The target is a nucleotidyltransferase domain-containing protein from a Candidatus Woesearchaeota archaeon.

Target sequence: MNIKSIVSQLRKLDTKHRIKFILLFGSSATGKNTPMSDIDIAVYYEGTKEERFRFRMKASGHLPDKADVHIFQDVPLTVQKEMLQGKVVYVGDKNVLYDKNFRVMKEFNRFEKYYNECIEAYETA

Starting minibinder sequence: SKEKKQLREKIIKMLKILKKKVKSEKAKEFVENLLDFVENNKGISKTILKILLPLAEQMMKKI

Predicted structure:
Amino acid sequence: MNIKSIVSQLRKLDTKHRIKFILLFGSSATGKNTPMSDIDIAVYYEGTKEERFRFRMKASGHLPDKADVHIFQDVPLTVQKEMLQGKVVYVGDKNVLYDKNFRVMKEFNRFEKYYNECIEAYETA
Amino acid sequence: SKEKKQLREKIIKMLKILKKKVKSEKAKEFVENLLDFVENNKGISKTILKILLPLAEQMMKKI
Repeated sequence: MNIKSIVSQLRKLDTKHRIKFILLFGSSATGKNTPMSDIDIAVYYEGTKEERFRFRMKASGHLPDKADVHIFQDVPLTVQKEMLQGKVVYVGDKNVLYDKNFRVMKEFNRFEKYYNECIEAYETA
Repeated sequence: SKEKKQLREKIIKMLKILKKKVKSEKAKEFVENLLDFVENNKGISKTILKILLPLAEQMMKKI
């Protein structure tokens, strides 16, 4: 199953039109994948945390084991940054995509400061 | 699957050590958020674990 088929299946499962974007990340996004590689997919799903969890489980049950589906809102900031550096494979709402891209980069710059503080605190301890 | 389990457990061990050693409340919150994510998500893909591993290692090595 290729990424086009995966996106089609995800949109079919999204009967309430809550997916706002889908990203391809990891080796599949960089072109370094093989036929045996996992396909890493990030879905931005507008809903409560419980609704996002249920959608992730439903999507995983309808896709091959090599397709790893993650909900964009439910991963740490550093992972979100890596996801956004991948390929955009579906846009349901471009304003949501643009907003999240700006917000993640802004917050990552702030967390870069906290990351450096973590390293410095360990060194002085 | 065995590799994923071992990698996940290694990251958890490092994050628990970091949680005890960092002194800034904001750095502690950053580490706690990572630890919570990894501990409560056994279905984490190998790709995500490989994103988090060098971050945790770098923090453990003081660089």

All structures and effects on binding described here are computational predictions, not laboratory measurements.

## Variant 1: K21M + F37V + I48L

In the starting binder, K21 grazes target Y122, F37 rests on target V75 and P76, and I48 packs against target F25, H70 and V79. Mutating them together is expected to hurt severely, and the parent sequence is retained. The variant has no reliable placement on the target. Shrinking F37 or reshaping I48 may undermine hydrophobic packing, but their effects cannot be separated.

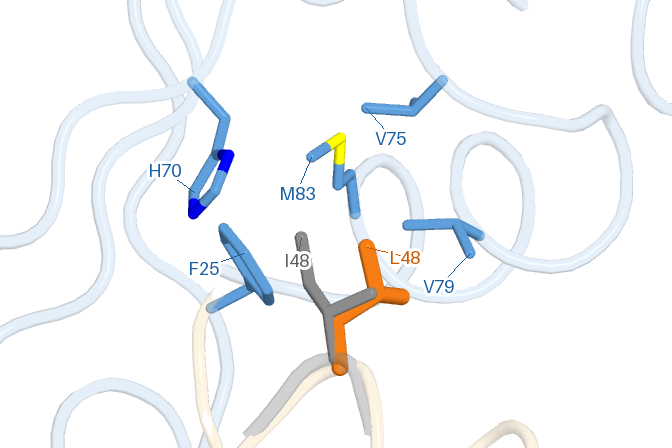
I48L, with the variant laid onto the earlier pose, shows the old side chain in gray, the new in orange, and target residues including F25, H70 and V79 in blue. In every panel, a dashed line is a polar contact in that particular model; only those that persist from model to model count as bonds in the text.

## Variant 2: F30E + N33D + L34I

These mutations fall in the binder's second helix, where F30 contacts target F111, L34 contacts target P76, and N33 has no consistent partner. The variant comes out ahead in the prediction and becomes the parent sequence.

E30 and I34 keep their predecessors' partners, while D33 brushes target P76. In the third helix, binder I51 gains target V79 and binder L55 gains target F111, although the binder's loop loses hydrogen bonds to target R56 and D40. Better seating of that helix may explain the gain, which cannot be assigned to one mutation.

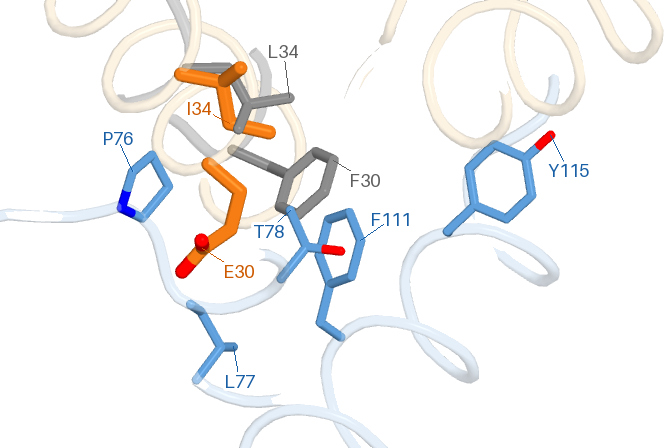
F30E and L34I are shown with target P76 and F111.

## Variant 3: D33S + I51L

Binder D33 lies at the edge of target P76, while I51, in the third helix, packs against target F25, V79 and E82. The modelled interface deteriorates sharply, so neither mutation is kept.

S33 still skims P76, but L51 retains only E82, and binder L55 loses target F111. Renewed hydrogen bonds from the binder's loop to target R56 and D40 do not compensate. Leucine branches farther from the backbone than isoleucine and probably fits this hydrophobic patch less well.

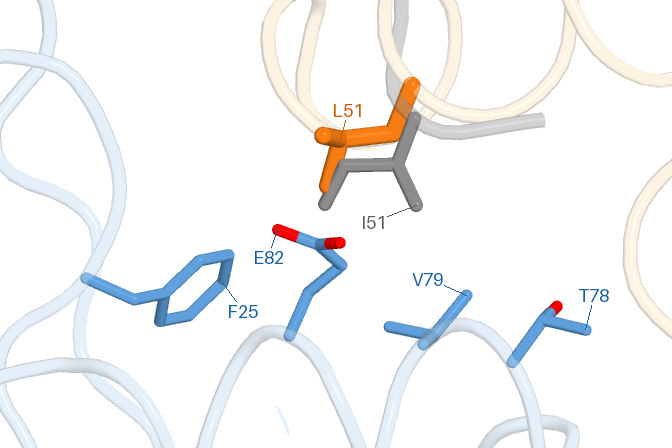
I51L is shown among target F25, V79 and E82.

## Variant 4: I34T + L52M

The binder's I34 covers target P76, and its L52 covers target V79. This pair of mutations ranks far lower and is discarded. The smaller, more polar T34 makes only glancing contact with P76, M52 stays on V79, and binder L55 leaves target F111. Poorer coverage of the nonpolar proline ring is a plausible cause, though the flexible methionine may contribute.

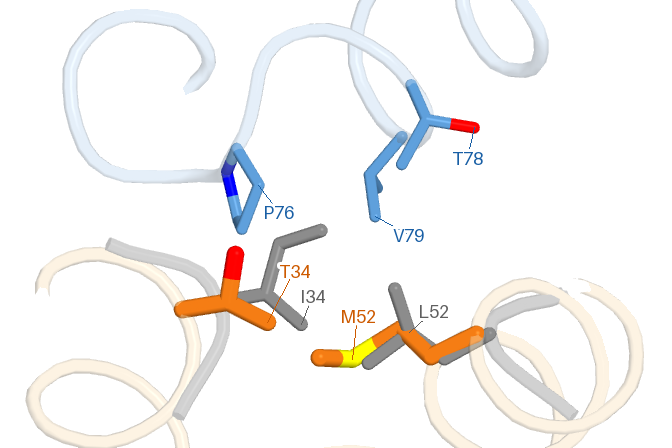
L52M and I34T appear beside target P76, T78 and V79.

## Variant 5: E30K + L52Q

One mutation reverses the charge of binder E30, which lies against target F111; the other makes L52 polar where it meets target V79. Together they are predicted to destabilize the complex greatly, and the parent sequence stands. No dependable binding arrangement emerges. Glutamine is probably a poor partner for valine, but the charge reversal could also matter.

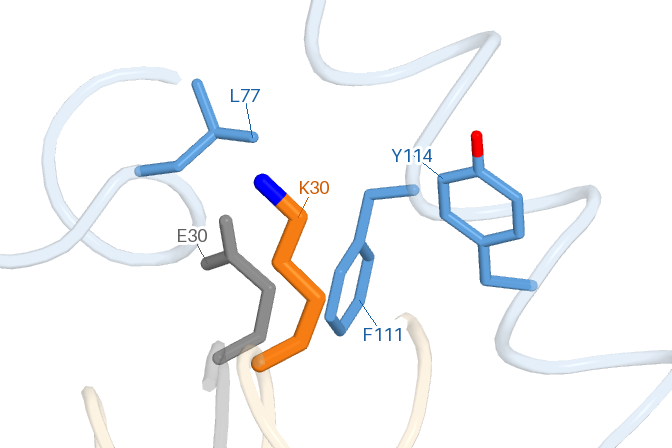
E30K is shown near target L77, F111 and Y114.

## Variant 6: I48V + L55H

Within the binder's third helix, I48 contacts target F25, H70 and V79, and L55 contacts target T78 and F111. The modelled interface improves, and both mutations are carried forward.

V48 keeps the same partners with one carbon fewer, whereas H55 holds only T78. In the binder's loop, G43 regains its backbone hydrogen bond to target R56, and S45 again hydrogen-bonds to target D40 and packs on target D68. The smaller valine may let the loop settle closer, and histidine may suit the partly polar threonine, but neither is tested alone.

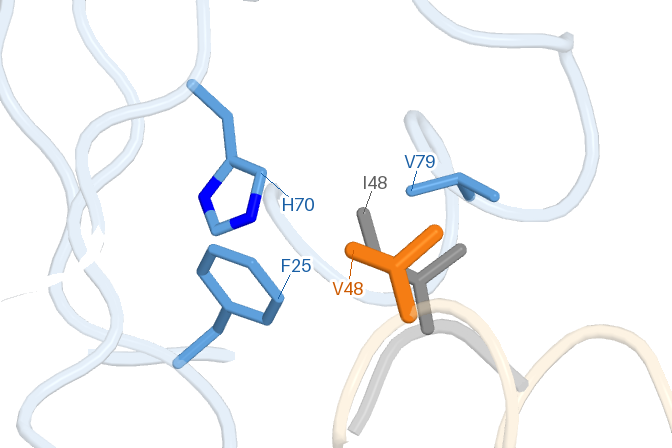
I48V is shown against target F25, H70 and V79.

## Variant 7: E30L + G43N + H55F

In the new parent sequence, E30 touches target F111, the G43 backbone hydrogen-bonds to target R56, and H55 sits on target T78. The variant comes out behind in the prediction and is set aside. All these contacts survive, and F55 adds target F111, so the contacts do not explain the decline. Losing the charge at position 30 or glycine's flexibility in the loop might be responsible.

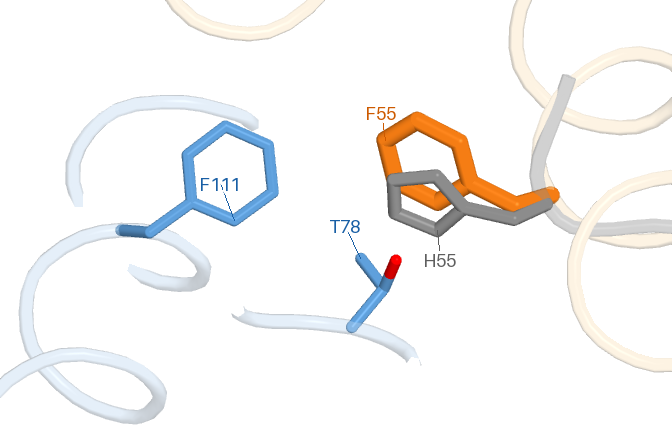
H55F appears with target T78 and F111.

## Variant 8: A27I + H55F

Binder A27, in the second helix, only just reaches target F111, and H55 rests on target T78. Enlarging both leaves the ranking essentially level, and the parent sequence is unchanged.

I27 packs against target Y114 and Y115, F55 reaches F111, and binder S24 gains a hydrogen bond to Y114. The added contacts bring no net predicted benefit. This result also suggests that H55F was not the main liability in variant 7.

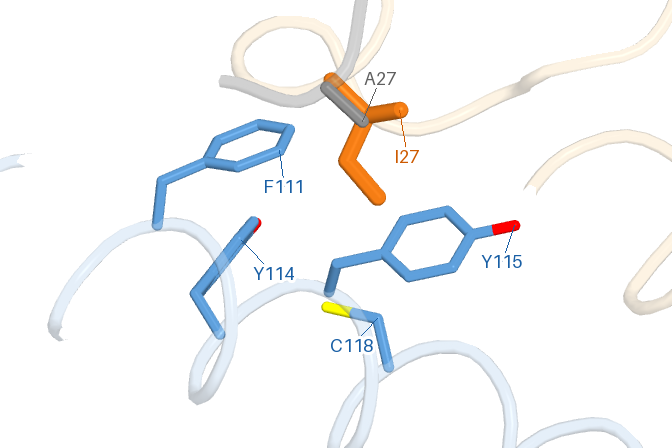
A27I is shown facing target F111, Y114 and Y115.

## Variant 9: E30D + F37L + S45E

Binder E30 contacts target F111, and F37 covers target V75 and P76. In the loop, S45 hydrogen-bonds to target D40 and H70 and lies against target D68. The combination is expected to hurt badly and is not adopted.

The prediction finds no convincing pose. A glutamate replacing the small serine would probably be crowded and repelled by the target's aspartates, although shortening the side chains at positions 30 and 37 may add to the damage.

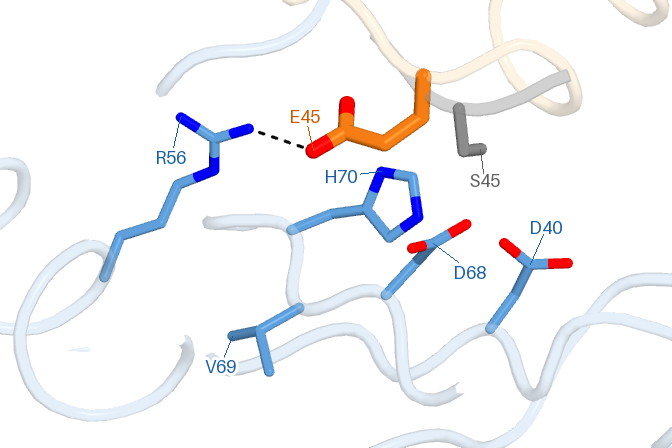
S45E is shown near target D40, D68 and H70.

## Variant 10: S1N + K62G

These mutations lie near opposite ends of the binder: S1 makes no stable target contact, and K62 packs against target Y115 and I119. The prediction is about the same, so the parent sequence remains. N1 stays clear of the target, and G62 is barely within reach of the lysine's partners, suggesting that the lysine contributes little.

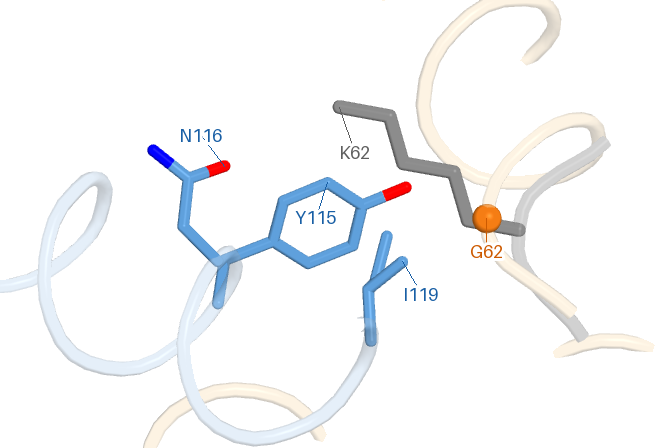
K62G appears alongside target Y115 and I119.

## Variant 11: L18I + H55F

L18, in the binder's first helix, has no regular target partner, while H55 contacts target T78. The variant ranks neither appreciably higher nor lower and is not carried forward.

I18 and binder V22 now touch target Y115, binder A27 meets target Y114 and Y115, and F55 spans target T78, F108 and F111. As in variant 8, broader contact with the target's aromatic surface does not by itself improve the prediction.

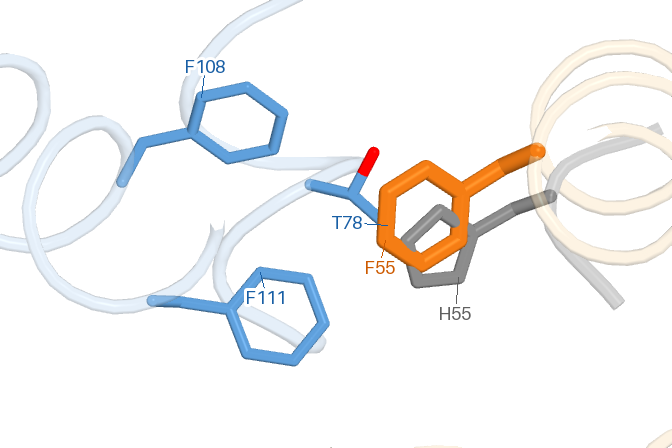
H55F is shown with target T78, F108 and F111.

## Variant 12: D33H + L52A

Binder D33 lightly touches target P76 and L77, and L52 packs on target V79. With both replaced, the design falls far behind in the prediction and is dropped.

H33 has no lasting contact, and A52 scarcely reaches target T78 and V79. The binder shifts: its H55 leaves T78, while its P54 and M59 meet target Y115 and Y122, respectively. Truncating the leucine probably removes a support that holds the third helix in position.

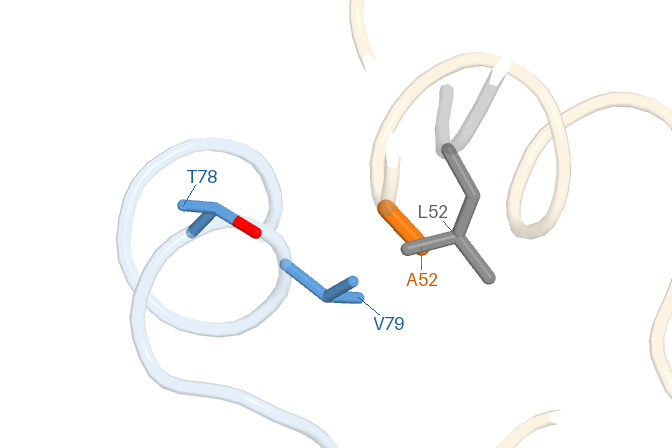
L52A is shown opposite target T78 and V79.

## Variant 13: S24R + V48I + L52Q

S24, in a binder loop, skims target Y114 and C118. V48 contacts target F25, H70 and V79, the last of which also meets binder L52. These mutations are predicted to destabilize the complex substantially, and none is retained.

R24 packs on Y114 and C118 and forms a salt bridge with target E117, while Q52 trades V79 for a hydrogen bond to target T78. However, I48 loses F25, binder I34 leaves target P76, and the loop's bonds to target R56 and D40 disappear. The new polar interactions apparently cannot replace the central packing.

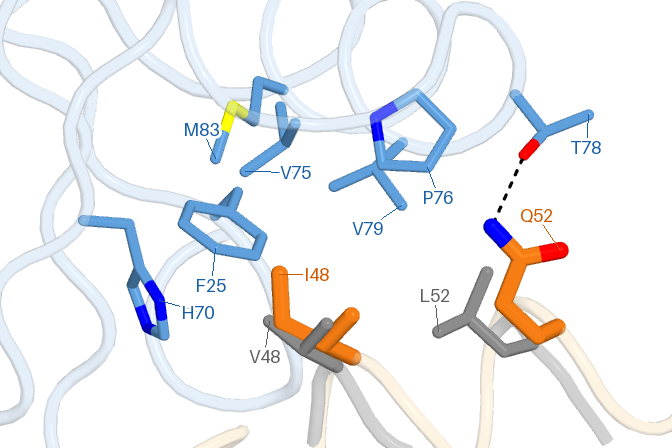
V48I and L52Q appear with target F25, H70, T78 and V79.

## Variant 14: I34L + I51L

Two binder isoleucines become leucines: I34 on target P76, and I51 on target F25, V79 and E82. The variant ranks much lower, leaving the parent sequence in place. L34 still contacts P76, but L51 keeps only E82, just as in variant 3. The repeated loss points to side-chain shape at position 51, since hydrophobicity hardly changes.

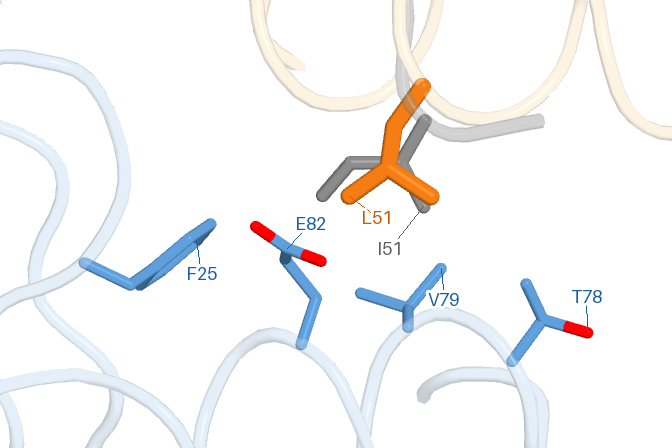
I51L is shown beside target F25, V79 and E82.

## Variant 15: K26E + I34V

In the binder's second helix, K26 forms a salt bridge with target E107, and I34 packs on target P76. The modelled interface deteriorates markedly, and the variant is rejected. E26 has no steady partner, while V34 remains on P76. Repulsion between E26 and the target's glutamate is one possible cause, and thinner coverage of the proline is another.

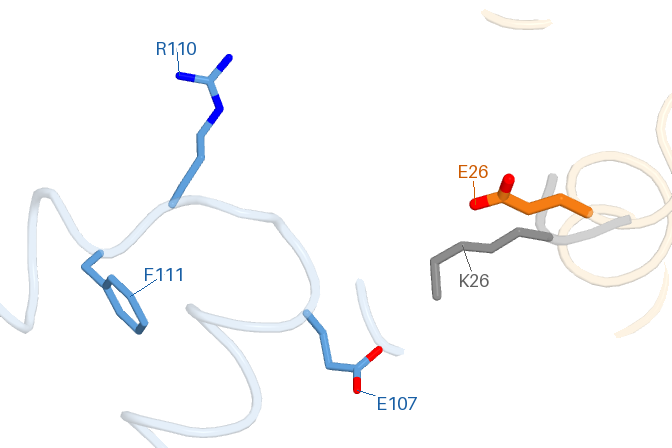
K26E is shown near target E107, R110 and F111.

## Variant 16: S24V + I51N

Binder S24 borders target Y114 and C118, while I51 lies against target F25, V79 and E82. Replacing them is expected to hurt considerably, so the parent sequence is kept.

V24 packs on C118, and binder A27 gains target Y115. N51 hydrogen-bonds to E82 but gives up F25 and V79, the same partners that leucine lost. A hydrogen bond seems a poor exchange for covering this nonpolar patch.

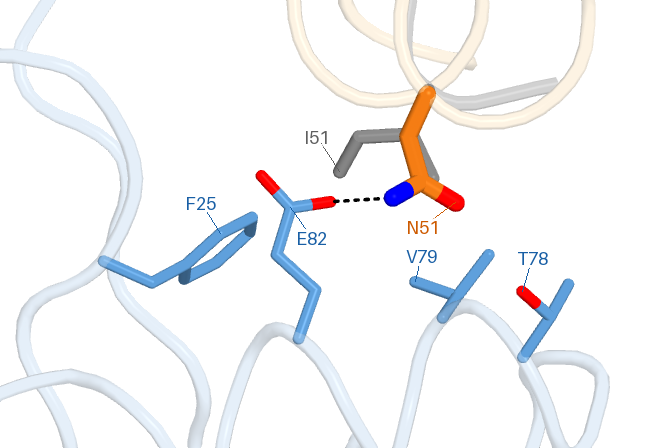
I51N appears among target F25, V79 and E82.

## Variant 17: G43E + T47L + K62W

The backbone of binder G43 hydrogen-bonds to target R56. T47 packs on target F25 and D40 and hydrogen-bonds to the latter, and K62 contacts target Y115 and I119. This variant comes out far behind in the prediction and goes no further.

E43 preserves the backbone bond, and W62 lies on target F111 and Y115. L47 touches target F25, G26 and D40 but has no hydroxyl to offer the aspartate. Covering that charge without a bonding partner is probably costly, though losing the loop glycine, as in variant 7, may also count.

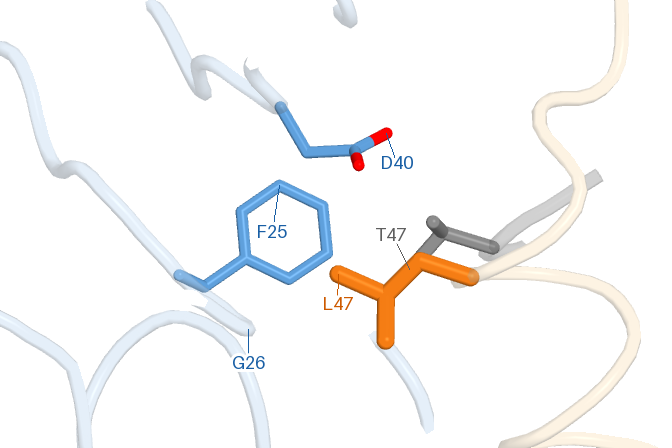
T47L is shown against target F25, G26 and D40.

## Variant 18: S45H + L52R

Binder S45 hydrogen-bonds to target D40 and H70 beside target D68, and L52 covers target V79. The prediction ranks this pair of mutations far lower, and neither is kept. The binder cannot be placed with confidence. Histidine may be too bulky for the serine's site, and arginine brings a charge to a nonpolar contact; either could be enough.

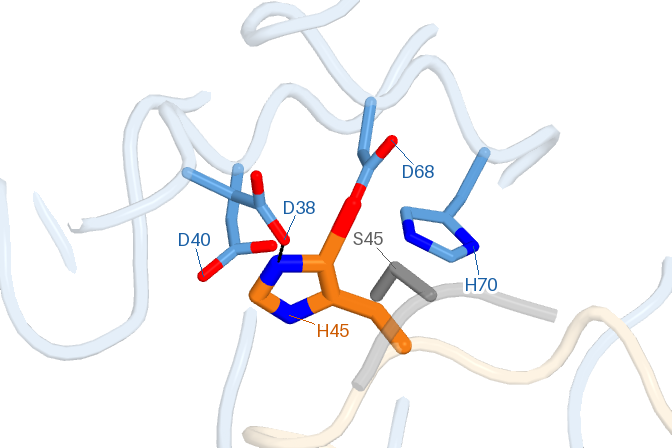
S45H appears near target D40, D68 and H70.

## Variant 19: K26F + K62M

Both mutations replace binder lysines: K26, which pairs with target E107, and K62, which lies on target Y115 and I119. The change is predicted to stabilize the complex, and the variant becomes the parent sequence.

F26 exchanges the salt bridge for packing against target R110, F111 and Y114, and M62 contacts target Y114, Y115 and C118. Binder A27 and Q58 also gain Y114 and Y115, respectively. Nonpolar side chains approaching from both helices probably suit this aromatic surface better than lysines, although their separate contributions are unknown.

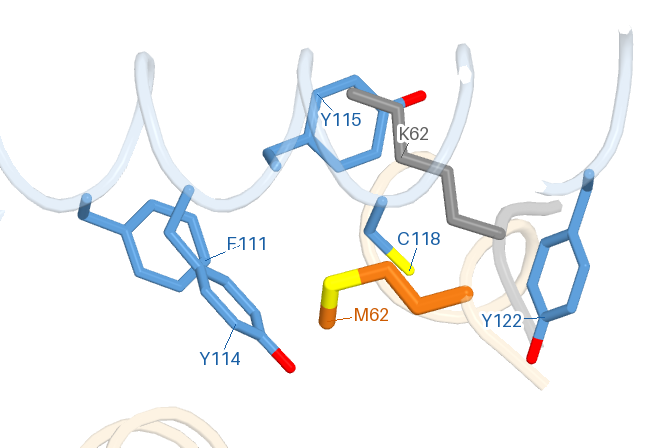
K62M is shown with target Y114, Y115 and C118, with the old binder laid onto the new pose.

## The resulting design and the target's preferences

The best design is variant 19, which carries K26F + F30E + N33D + L34I + I48V + L55H + K62M. It ranks far higher than the starting binder, and its interface is predicted with confidence.

Final sequence: SKEKKQLREKIIKMLKILKKKVKSEFAKEEVEDILDFVENNKGISKTVLKILLPHAEQMMKMI

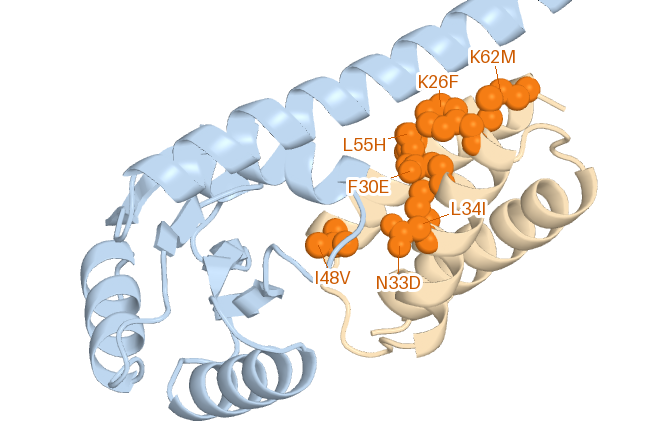
The whole final complex has the target in pale blue, the binder in pale orange, and side chains that differ from the start as orange spheres.

The predictions favor closely fitted aliphatic side chains over target F25 and V79, supplied by binder V48, I51 and L52. Every variant that replaces I51 or L52 fares much worse, even with a conservative substitution. Binder I34 and F37 cover the neighboring target loop around P76, and variants that shrink either also fall behind. Near target D40, the predictions favor the small hydroxyl-bearing side chains of binder S45 and T47, with glycine retained at position 43.

On the target's aromatic surface of F111, Y114 and Y115, they favor binder F26 and M62 together, with E30 retained beside F111. Binder position 55 appears to accept either histidine or phenylalanine against target T78.

Because mutations were always combined, these preferences are inferences. They argue against polar residues or altered branching at binder positions 51 and 52, bulky replacements at 45 and 47, and sacrificing central packing for an extra hydrogen bond or salt bridge.